The target is ribonuclease VapC from Actinomycetota.

Target sequence: MTRYLLDTNILLYARGGEHPYRDPCRATLLASRDGRLSLEASVEVVQEYAHVLLRRGDDRATILDEVDEVRAMLRLLEFDTDVLTVTTELLWSYADLGVRDAVHAATAIEADIDRVLSTDRVFDLVHEVNRVDPTDPELMPRS

Starting minibinder sequence: MTPEQREALLRLVEAALERNGFDFLNSGPYIEGALARLGLSPADIDRETRRRILALYRRYWWRR

Predicted starting complex, target first:
Amino acid sequence: MTRYLLDTNILLYARGGEHPYRDPCRATLLASRDGRLSLEASVEVVQEYAHVLLRRGDDRATILDEVDEVRAMLRLLEFDTDVLTVTTELLWSYADLGVRDAVHAATAIEADIDRVLSTDRVFDLVHEVNRVDPTDPELMPRS
Amino acid sequence: MTPEQREALLRLVEAALERNGFDFLNSGPYIEGALARLGLSPADIDRETRRRILALYRRYWWRR
């Protein structure tokens, strides 16, 4: 079963409004639920998701329940000092890589996951991982 | 929150999950509706109750 490191944007698209990425992102989460592939994420994905949602004008309790719903859907990987070390190494190596994206790439590297599921092309610059777009037909395993 | 209130809230949330499923179309209203039926507010929900709600969400997501 193929393992993918999840970027936060997948969750934002899957639970967001109409967008060409919404249904593809939803399909990857359902495939992971059903055991057709493995979506794994840094615990920092939940923090990022919460940050984005709290900027909305909705009731805070409602937003935090949405965060718990998303948290329930994920297989989470720790952010420890080994991941932090790789994060800083990546930041030294790639000037255009943001800190949050470096955490995700480092989490993938430390877990021996070579694929990052993301809409963000910045991961194409990171030699240690391979970005997979949510619309890639490879994601939908053969029946 | 009393133990009786917690169990009543959890039963209402679980009933909503059984009826509607746990997917991208049903976030948000289950706890709000359950609180309203019990005369409670979000401020009444304690840490133990939040953990039990999270456990319900995990159970209904991964058991399909």

Structures and binding changes alike are computed rather than measured, and reflect how favorably each variant's predicted interface is rated.

The binder mutant S27P+W62I is predicted to be strongly deleterious. In helix 3, W62 lies against target R33, M73 and R75 and hydrogen-bonds to the A72 backbone, whereas the smaller isoleucine makes no lasting contact. In helix 2, proline still touches target R15 but lacks the serine's hydrogen bond. Either loss could contribute, and the starting design is kept.

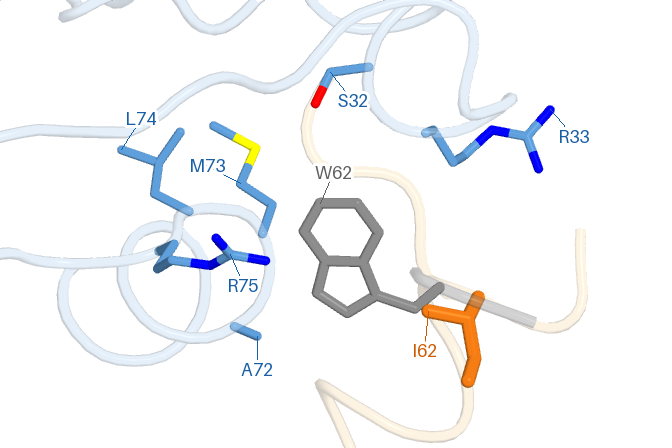
W62I beside target R33, A72, M73 and R75, with the old side chain gray, the new one orange and target residues blue. Dashes in these pictures mark polar contacts in a single prediction; the text counts only contacts that most of the models share.

With F22M+Y57W, the modelled interface deteriorates sharply. Methionine at loop position 22 keeps contact with target E69 but loses M73. Tryptophan in helix 3 still meets target D68 and E69, but the tyrosine's hydrogen bond to D65 disappears. Binder S27, I31 and P42 also lose contacts, suggesting a wider disturbance.

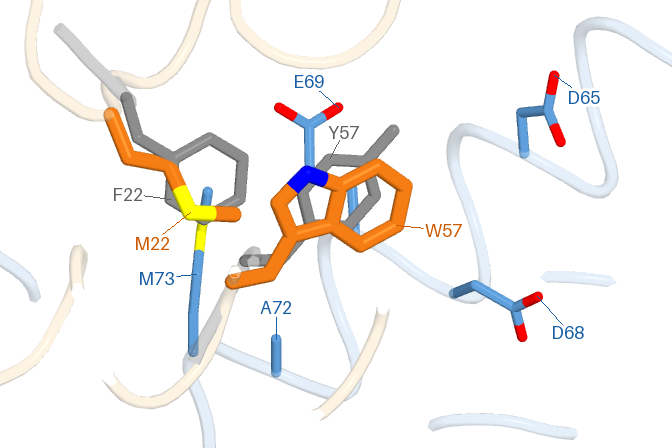
Y57W and F22M with target D65, D68, E69 and M73.

L25F+R51E is predicted to be beneficial. Loop residue L25 only grazes target R26, while phenylalanine rests against A14, R26, L29 and L30. Position 51 in helix 3 has no stable partner before or after. Better coverage of a largely nonpolar patch is a plausible cause, although the mutations are not tested separately. Both are carried forward in the best design so far.

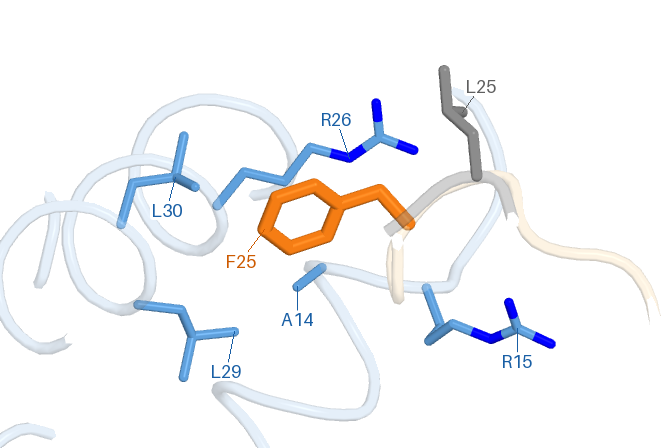
L25F among target A14, R26, L29 and L30, with the old binder overlaid on the new pose.

The mutant F24T+R50M is predicted to be strongly deleterious. Beforehand, loop residue F24 sits among target L11, R15, Y49, V70 and M73, and R50 in helix 3 forms a salt bridge with target D68. The mutant cannot be placed reliably on the target, perhaps because it gives up both an aromatic anchor and a complementary charge.

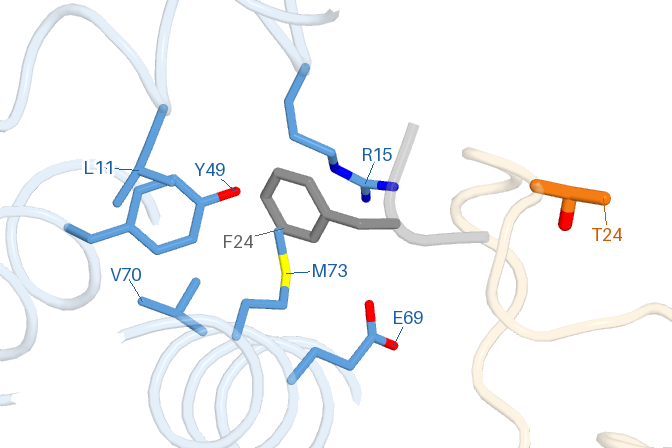
F24T near target L11, R15, Y49, V70 and M73, with the mutant overlaid on the earlier pose.

The modelled interface deteriorates with Y30I+R58E. In helix 2, position 30 retains its backbone hydrogen bond to target D65 but stops touching E69. In helix 3, position 58 meets target A72 with either side chain. The lost ring contact may matter, as may adding negative charge near an acidic target helix.

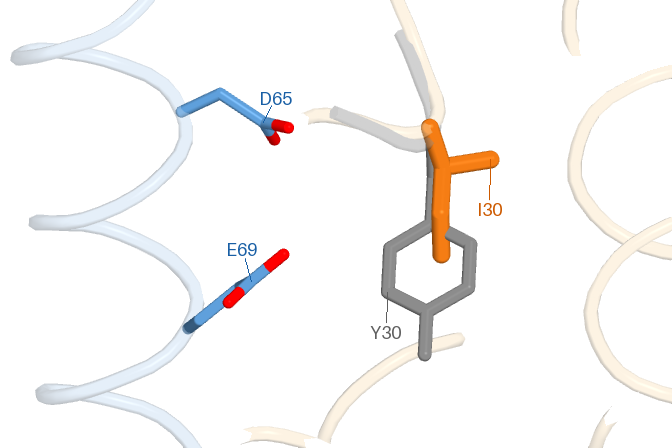
Y30I beside target D65 and E69.

With L54V+Y57F, both in helix 3, the modelled interface improves. Valine contacts target D68 and R71, where leucine contacts R71 and A72. Phenylalanine stays against target D68 and E69 without the tyrosine's hydrogen bond to D65, so that bond appears dispensable here. Binder F24 also shifts from target R15 and Y49 toward R26 and L30, while binder F25 picks up R15. The gain may come from this repacking, and both mutations join the best design so far.

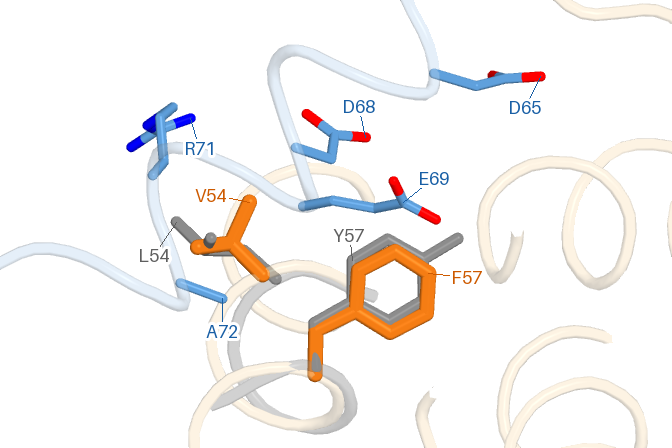
Y57F and L54V with target D65, D68, E69, R71 and A72.

G28M+V54T+F57L is predicted to be highly deleterious. In the best design so far, G28 in helix 2 makes a backbone hydrogen bond to target E69, while V54 and F57 together cover target D68, E69 and R71. The mutant has no dependable binding position. Crowding at 28, added polarity at 54 and loss of the ring at 57 are all possible causes.

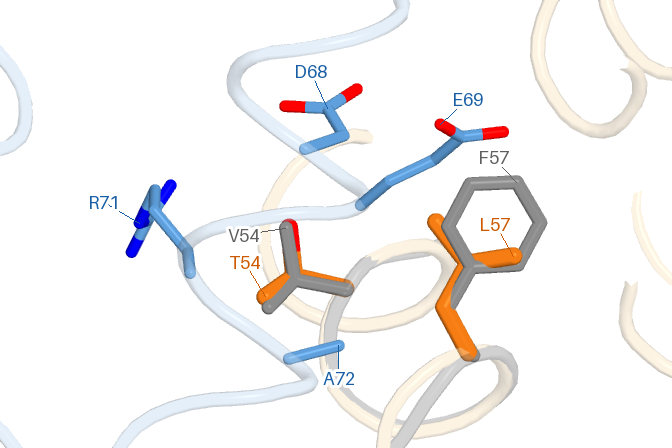
V54T and F57L near target D68, E69 and R71, with the mutant superposed on the earlier pose.

For E51Y+I53Y+F57N, all in helix 3, the predicted effect is deleterious. Y51 loses the salt bridge that E51 now makes with target R71, and N57 only brushes the surface. Y53 gains contact with target D68 and a hydrogen bond to E69, but the binder shifts, and these additions apparently do not make up for the losses.

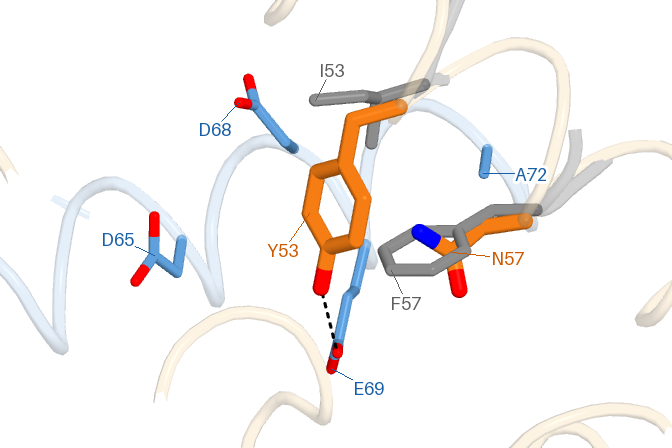
F57N and I53Y beside target D68, E69 and A72.

G28S+P29E, in helix 2, is predicted to be deleterious. Serine preserves the backbone hydrogen bond to target E69 and adds contact with D65, while neither residue at 29 engages the target steadily. Binder N26, however, loses its backbone bond to E69. The contacts at the mutated sites do not explain the decline; removing proline may loosen the local backbone.

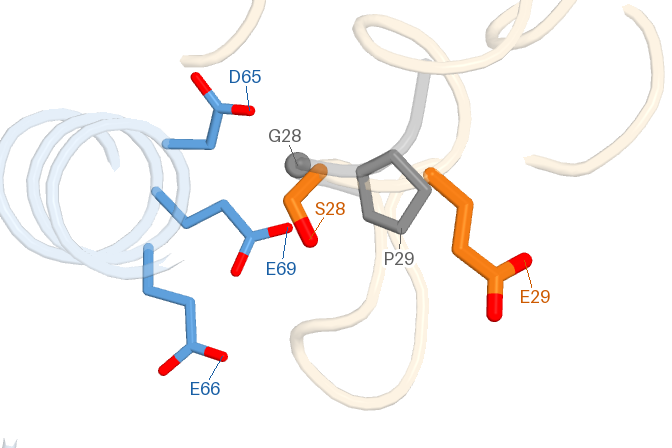
G28S and P29E near target D65, E66 and E69.

E32H+I53V is predicted to be roughly neutral. Histidine in helix 2 replaces a negative charge close to target D65 with a hydrogen bond to it, while valine in helix 3 loses a marginal contact with target D68. The effects may be small or may cancel, and neither mutation is retained.

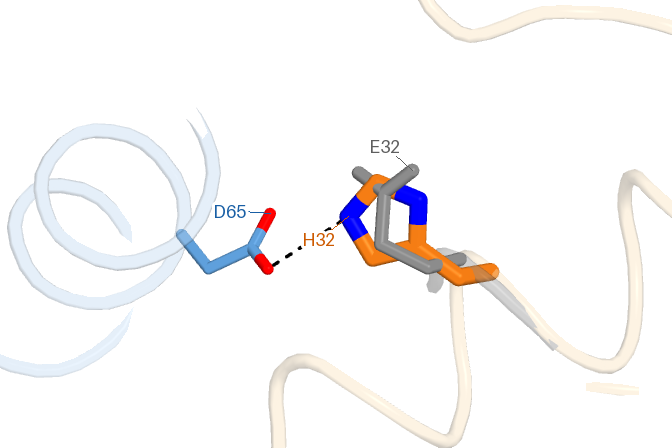
E32H beside target D65.

The modelled interface deteriorates in the mutant E32P+V54S. Proline only skims target D65, and serine gives up the valine's close fit against D68 and R71. Binder G28 also loses its backbone hydrogen bond to target E69. Proline may distort helix 2, adding to the cost of thinner packing at 54.

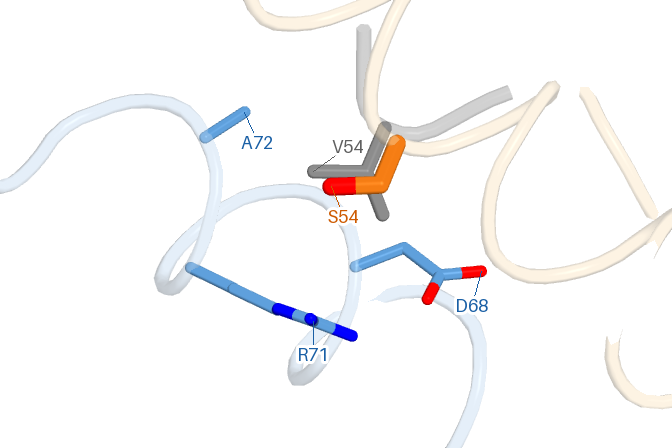
V54S with target D68, R71 and A72.

F25L+I31M+E32K is predicted to be deleterious. F25 lies against target A14, R15 and Y49 and bonds through its backbone to E69, whereas leucine merely grazes R26. In helix 2, M31 preserves contact with target D65, but K32 finds no stable partner despite its complementary charge. The result fits a preference for phenylalanine at 25 without isolating it.

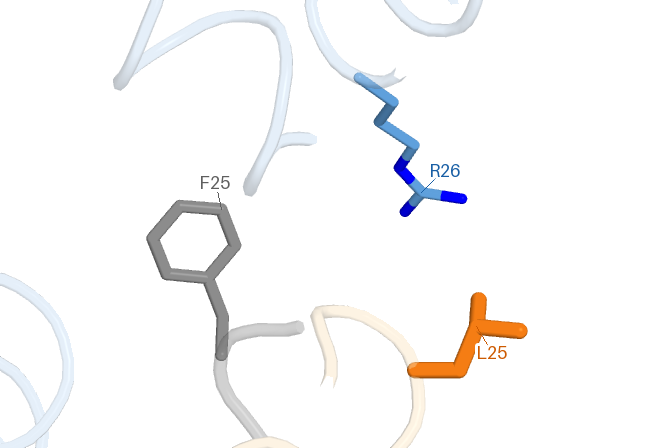
F25L near target R26, with the old binder overlaid on the new pose.

With F24D+E51N+W62Y, the modelled interface deteriorates markedly. Aspartate abandons the contacts of F24 with target R26, L29 and L30, as might be expected of a short, charged side chain facing leucines. N51 trades the salt bridge with target R71 for a hydrogen bond. Y62 keeps target R33 but loses S32 and R75, and bonds to the backbone of M73 instead of A72.

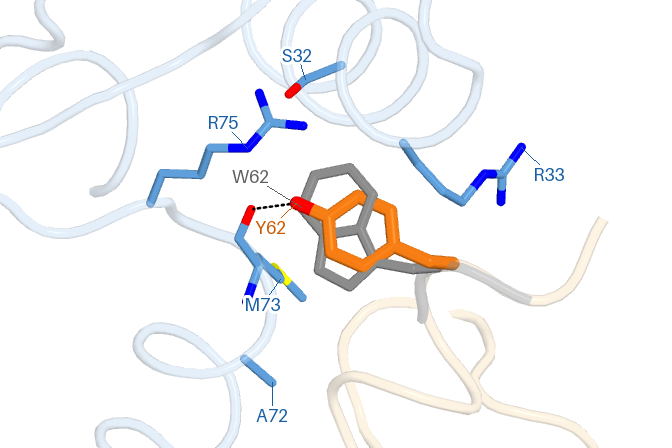
W62Y among target S32, R33, A72, M73 and R75.

The prediction for G28P+E32V+R50L is strongly deleterious, and no reliable arrangement of the complex emerges. Proline lacks the amide hydrogen that G28 presumably donates to target E69, and leucine cannot replace the salt bridge from R50 to target D68. Removing the negative charge at 32 near target D65 evidently does not compensate.

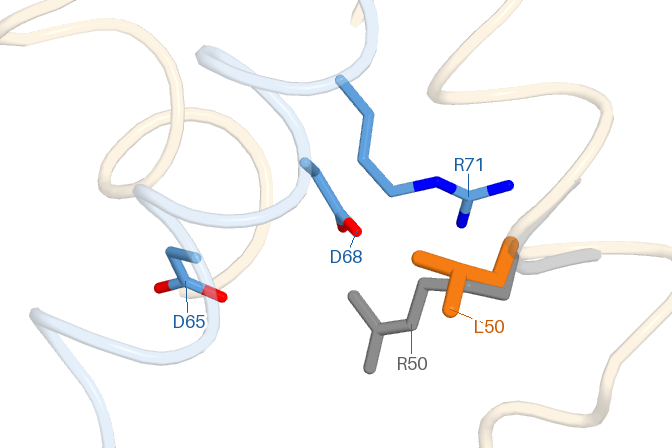
R50L near target D65, D68 and R71, with the mutant superposed on the earlier pose.

R58F+W61Y, in helix 3, is predicted to be highly deleterious. F58 still meets target A72 but loses the arginine's hydrogen bond to the R71 backbone. W61 lies against target L29, R33 and M73 and bonds to the M73 backbone; tyrosine bonds to the L29 backbone instead and no longer packs against that leucine. Both the polar reach of arginine and the breadth of tryptophan may matter.

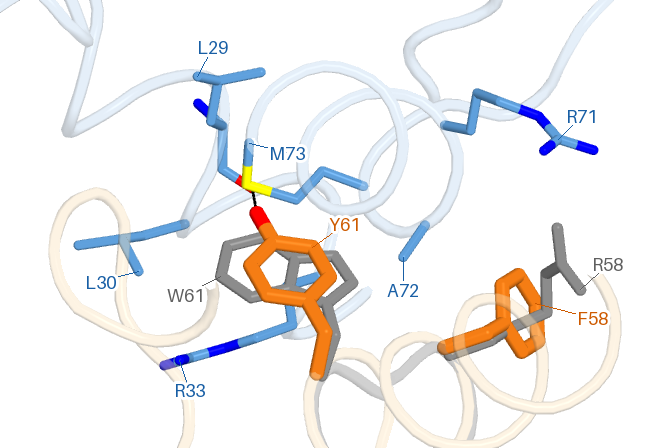
W61Y and R58F with target L29, R33, R71, A72 and M73.

The modelled interface improves with S27G+G28S+E32Q, all in helix 2. Positions 27 and 28 keep their backbone hydrogen bonds to target E69, and S28 adds contact with T62 and a hydrogen bond to D65. Q32 replaces a like-charge encounter with hydrogen bonds to target T62 and D65. Uncharged donors seem to suit this acidic surface, although serine at 28 is not sufficient when paired with P29E. All three mutations are carried forward.

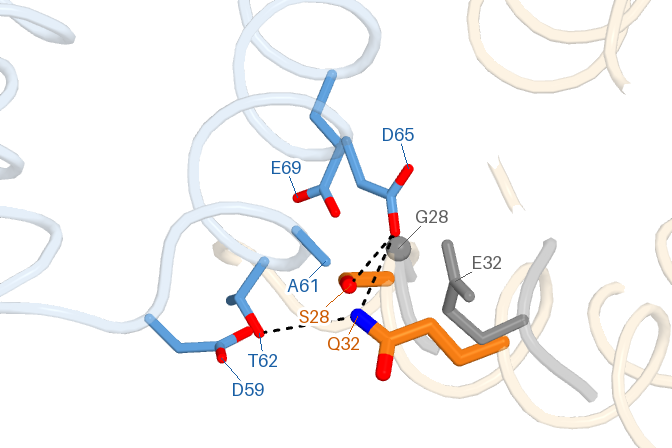
G28S and E32Q beside target T62, D65 and E69.

F25V+S28I+R50K is predicted to be strongly deleterious. The mutant's placement is too uncertain to assign contacts. Valine probably cannot span target A14, R15 and E66 as F25 does, and isoleucine lacks the hydroxyl with which S28 can bond to target D65. Lysine keeps the charge of R50 but may not bridge both target D65 and D68.

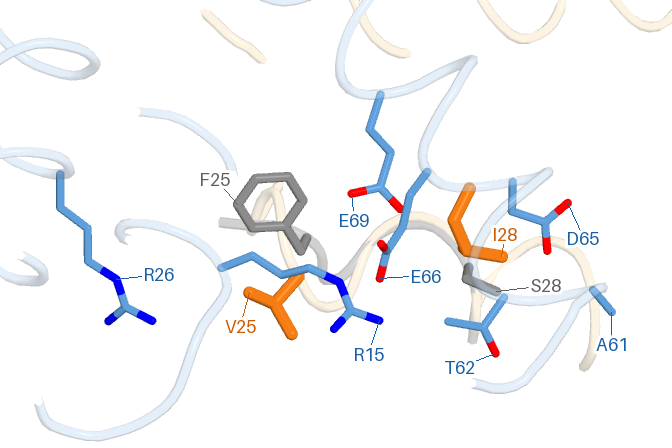
S28I and F25V near target R15, T62, D65 and E66, with the mutant overlaid on the earlier pose.

With S28G+Q32E, the modelled interface deteriorates sharply. These reversions remove the hydrogen bonds to target T62 and D65 and restore a negative charge beside D65. Binder F25 and N26 also lose contacts. Since G27 remains, the result supports a joint contribution from S28 and Q32 without separating the two.

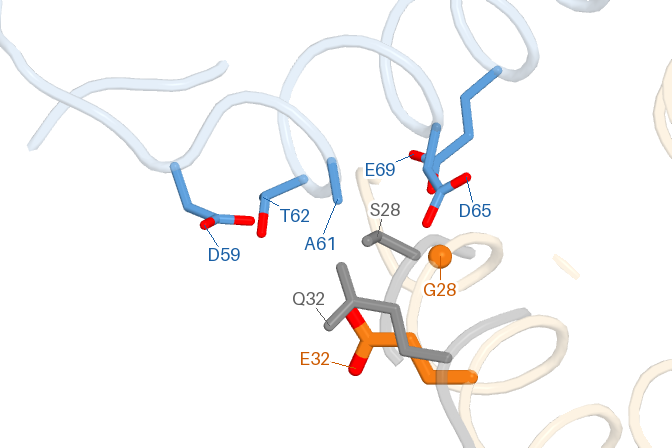
S28G and Q32E with target T62, D65 and E69.

F24N+F25H is predicted to be highly deleterious. The two phenylalanines together cover target A14, R15, R26, L29, L30 and E66. In the mutant the binder moves, and the replacements only brush target D96, G98 and R100, suggesting that the nonpolar rings help hold the loop at its site.

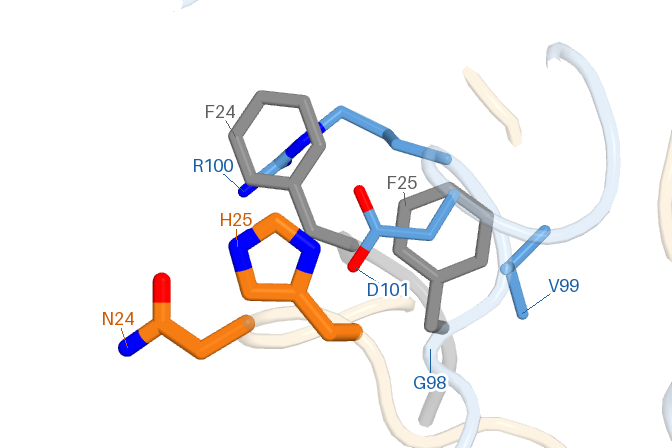
F25H and F24N near target G98 and R100, with the old binder overlaid on the new pose.

The best design overall is L25F+S27G+G28S+E32Q+R51E+L54V+Y57F. Its interface is modelled with confidence and is predicted to be far better than that of the starting design.

Final sequence: MTPEQREALLRLVEAALERNGFDFFNGSPYIQGALARLGLSPADIDRETRERIVALFRRYWWRR

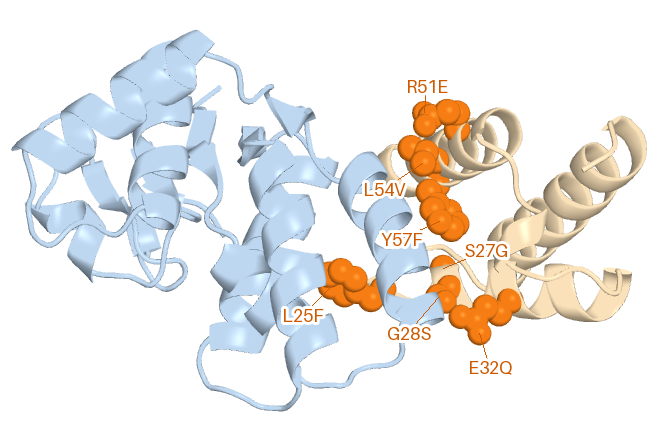
The final complex, with the target pale blue, the binder pale orange and side chains that differ from the start as orange spheres.

Against this target, the predictions favor aromatic anchors combined with polar groups matched to an acidic helix, although each preference is inferred from combined mutations. In the binder's loop, phenylalanines at 24 and 25 cover the patch around target A14, R15, R26, L29 and L30. Near the binder's C terminus, tryptophans at 61 and 62 cover the region of target R33, A72 and M73.

Along the acidic helix, the favored binder offers the backbone of residues 25 to 28 to target E69, keeps proline at 29, and presents a small serine at 28 and a neutral glutamine at 32 to target T62 and D65. In helix 3, arginine at 50 pairs with target D65 and D68, glutamate at 51 pairs with target R71, and arginine at 58 reaches the backbone of that same residue. Valine at 54 and phenylalanine at 57 supply nonpolar packing. The predictions disfavor combinations that shrink the aromatic anchors or make them polar, put bulk or proline at 28, restore negative charge at 32, make 54 polar, or replace the arginines at 50 and 58.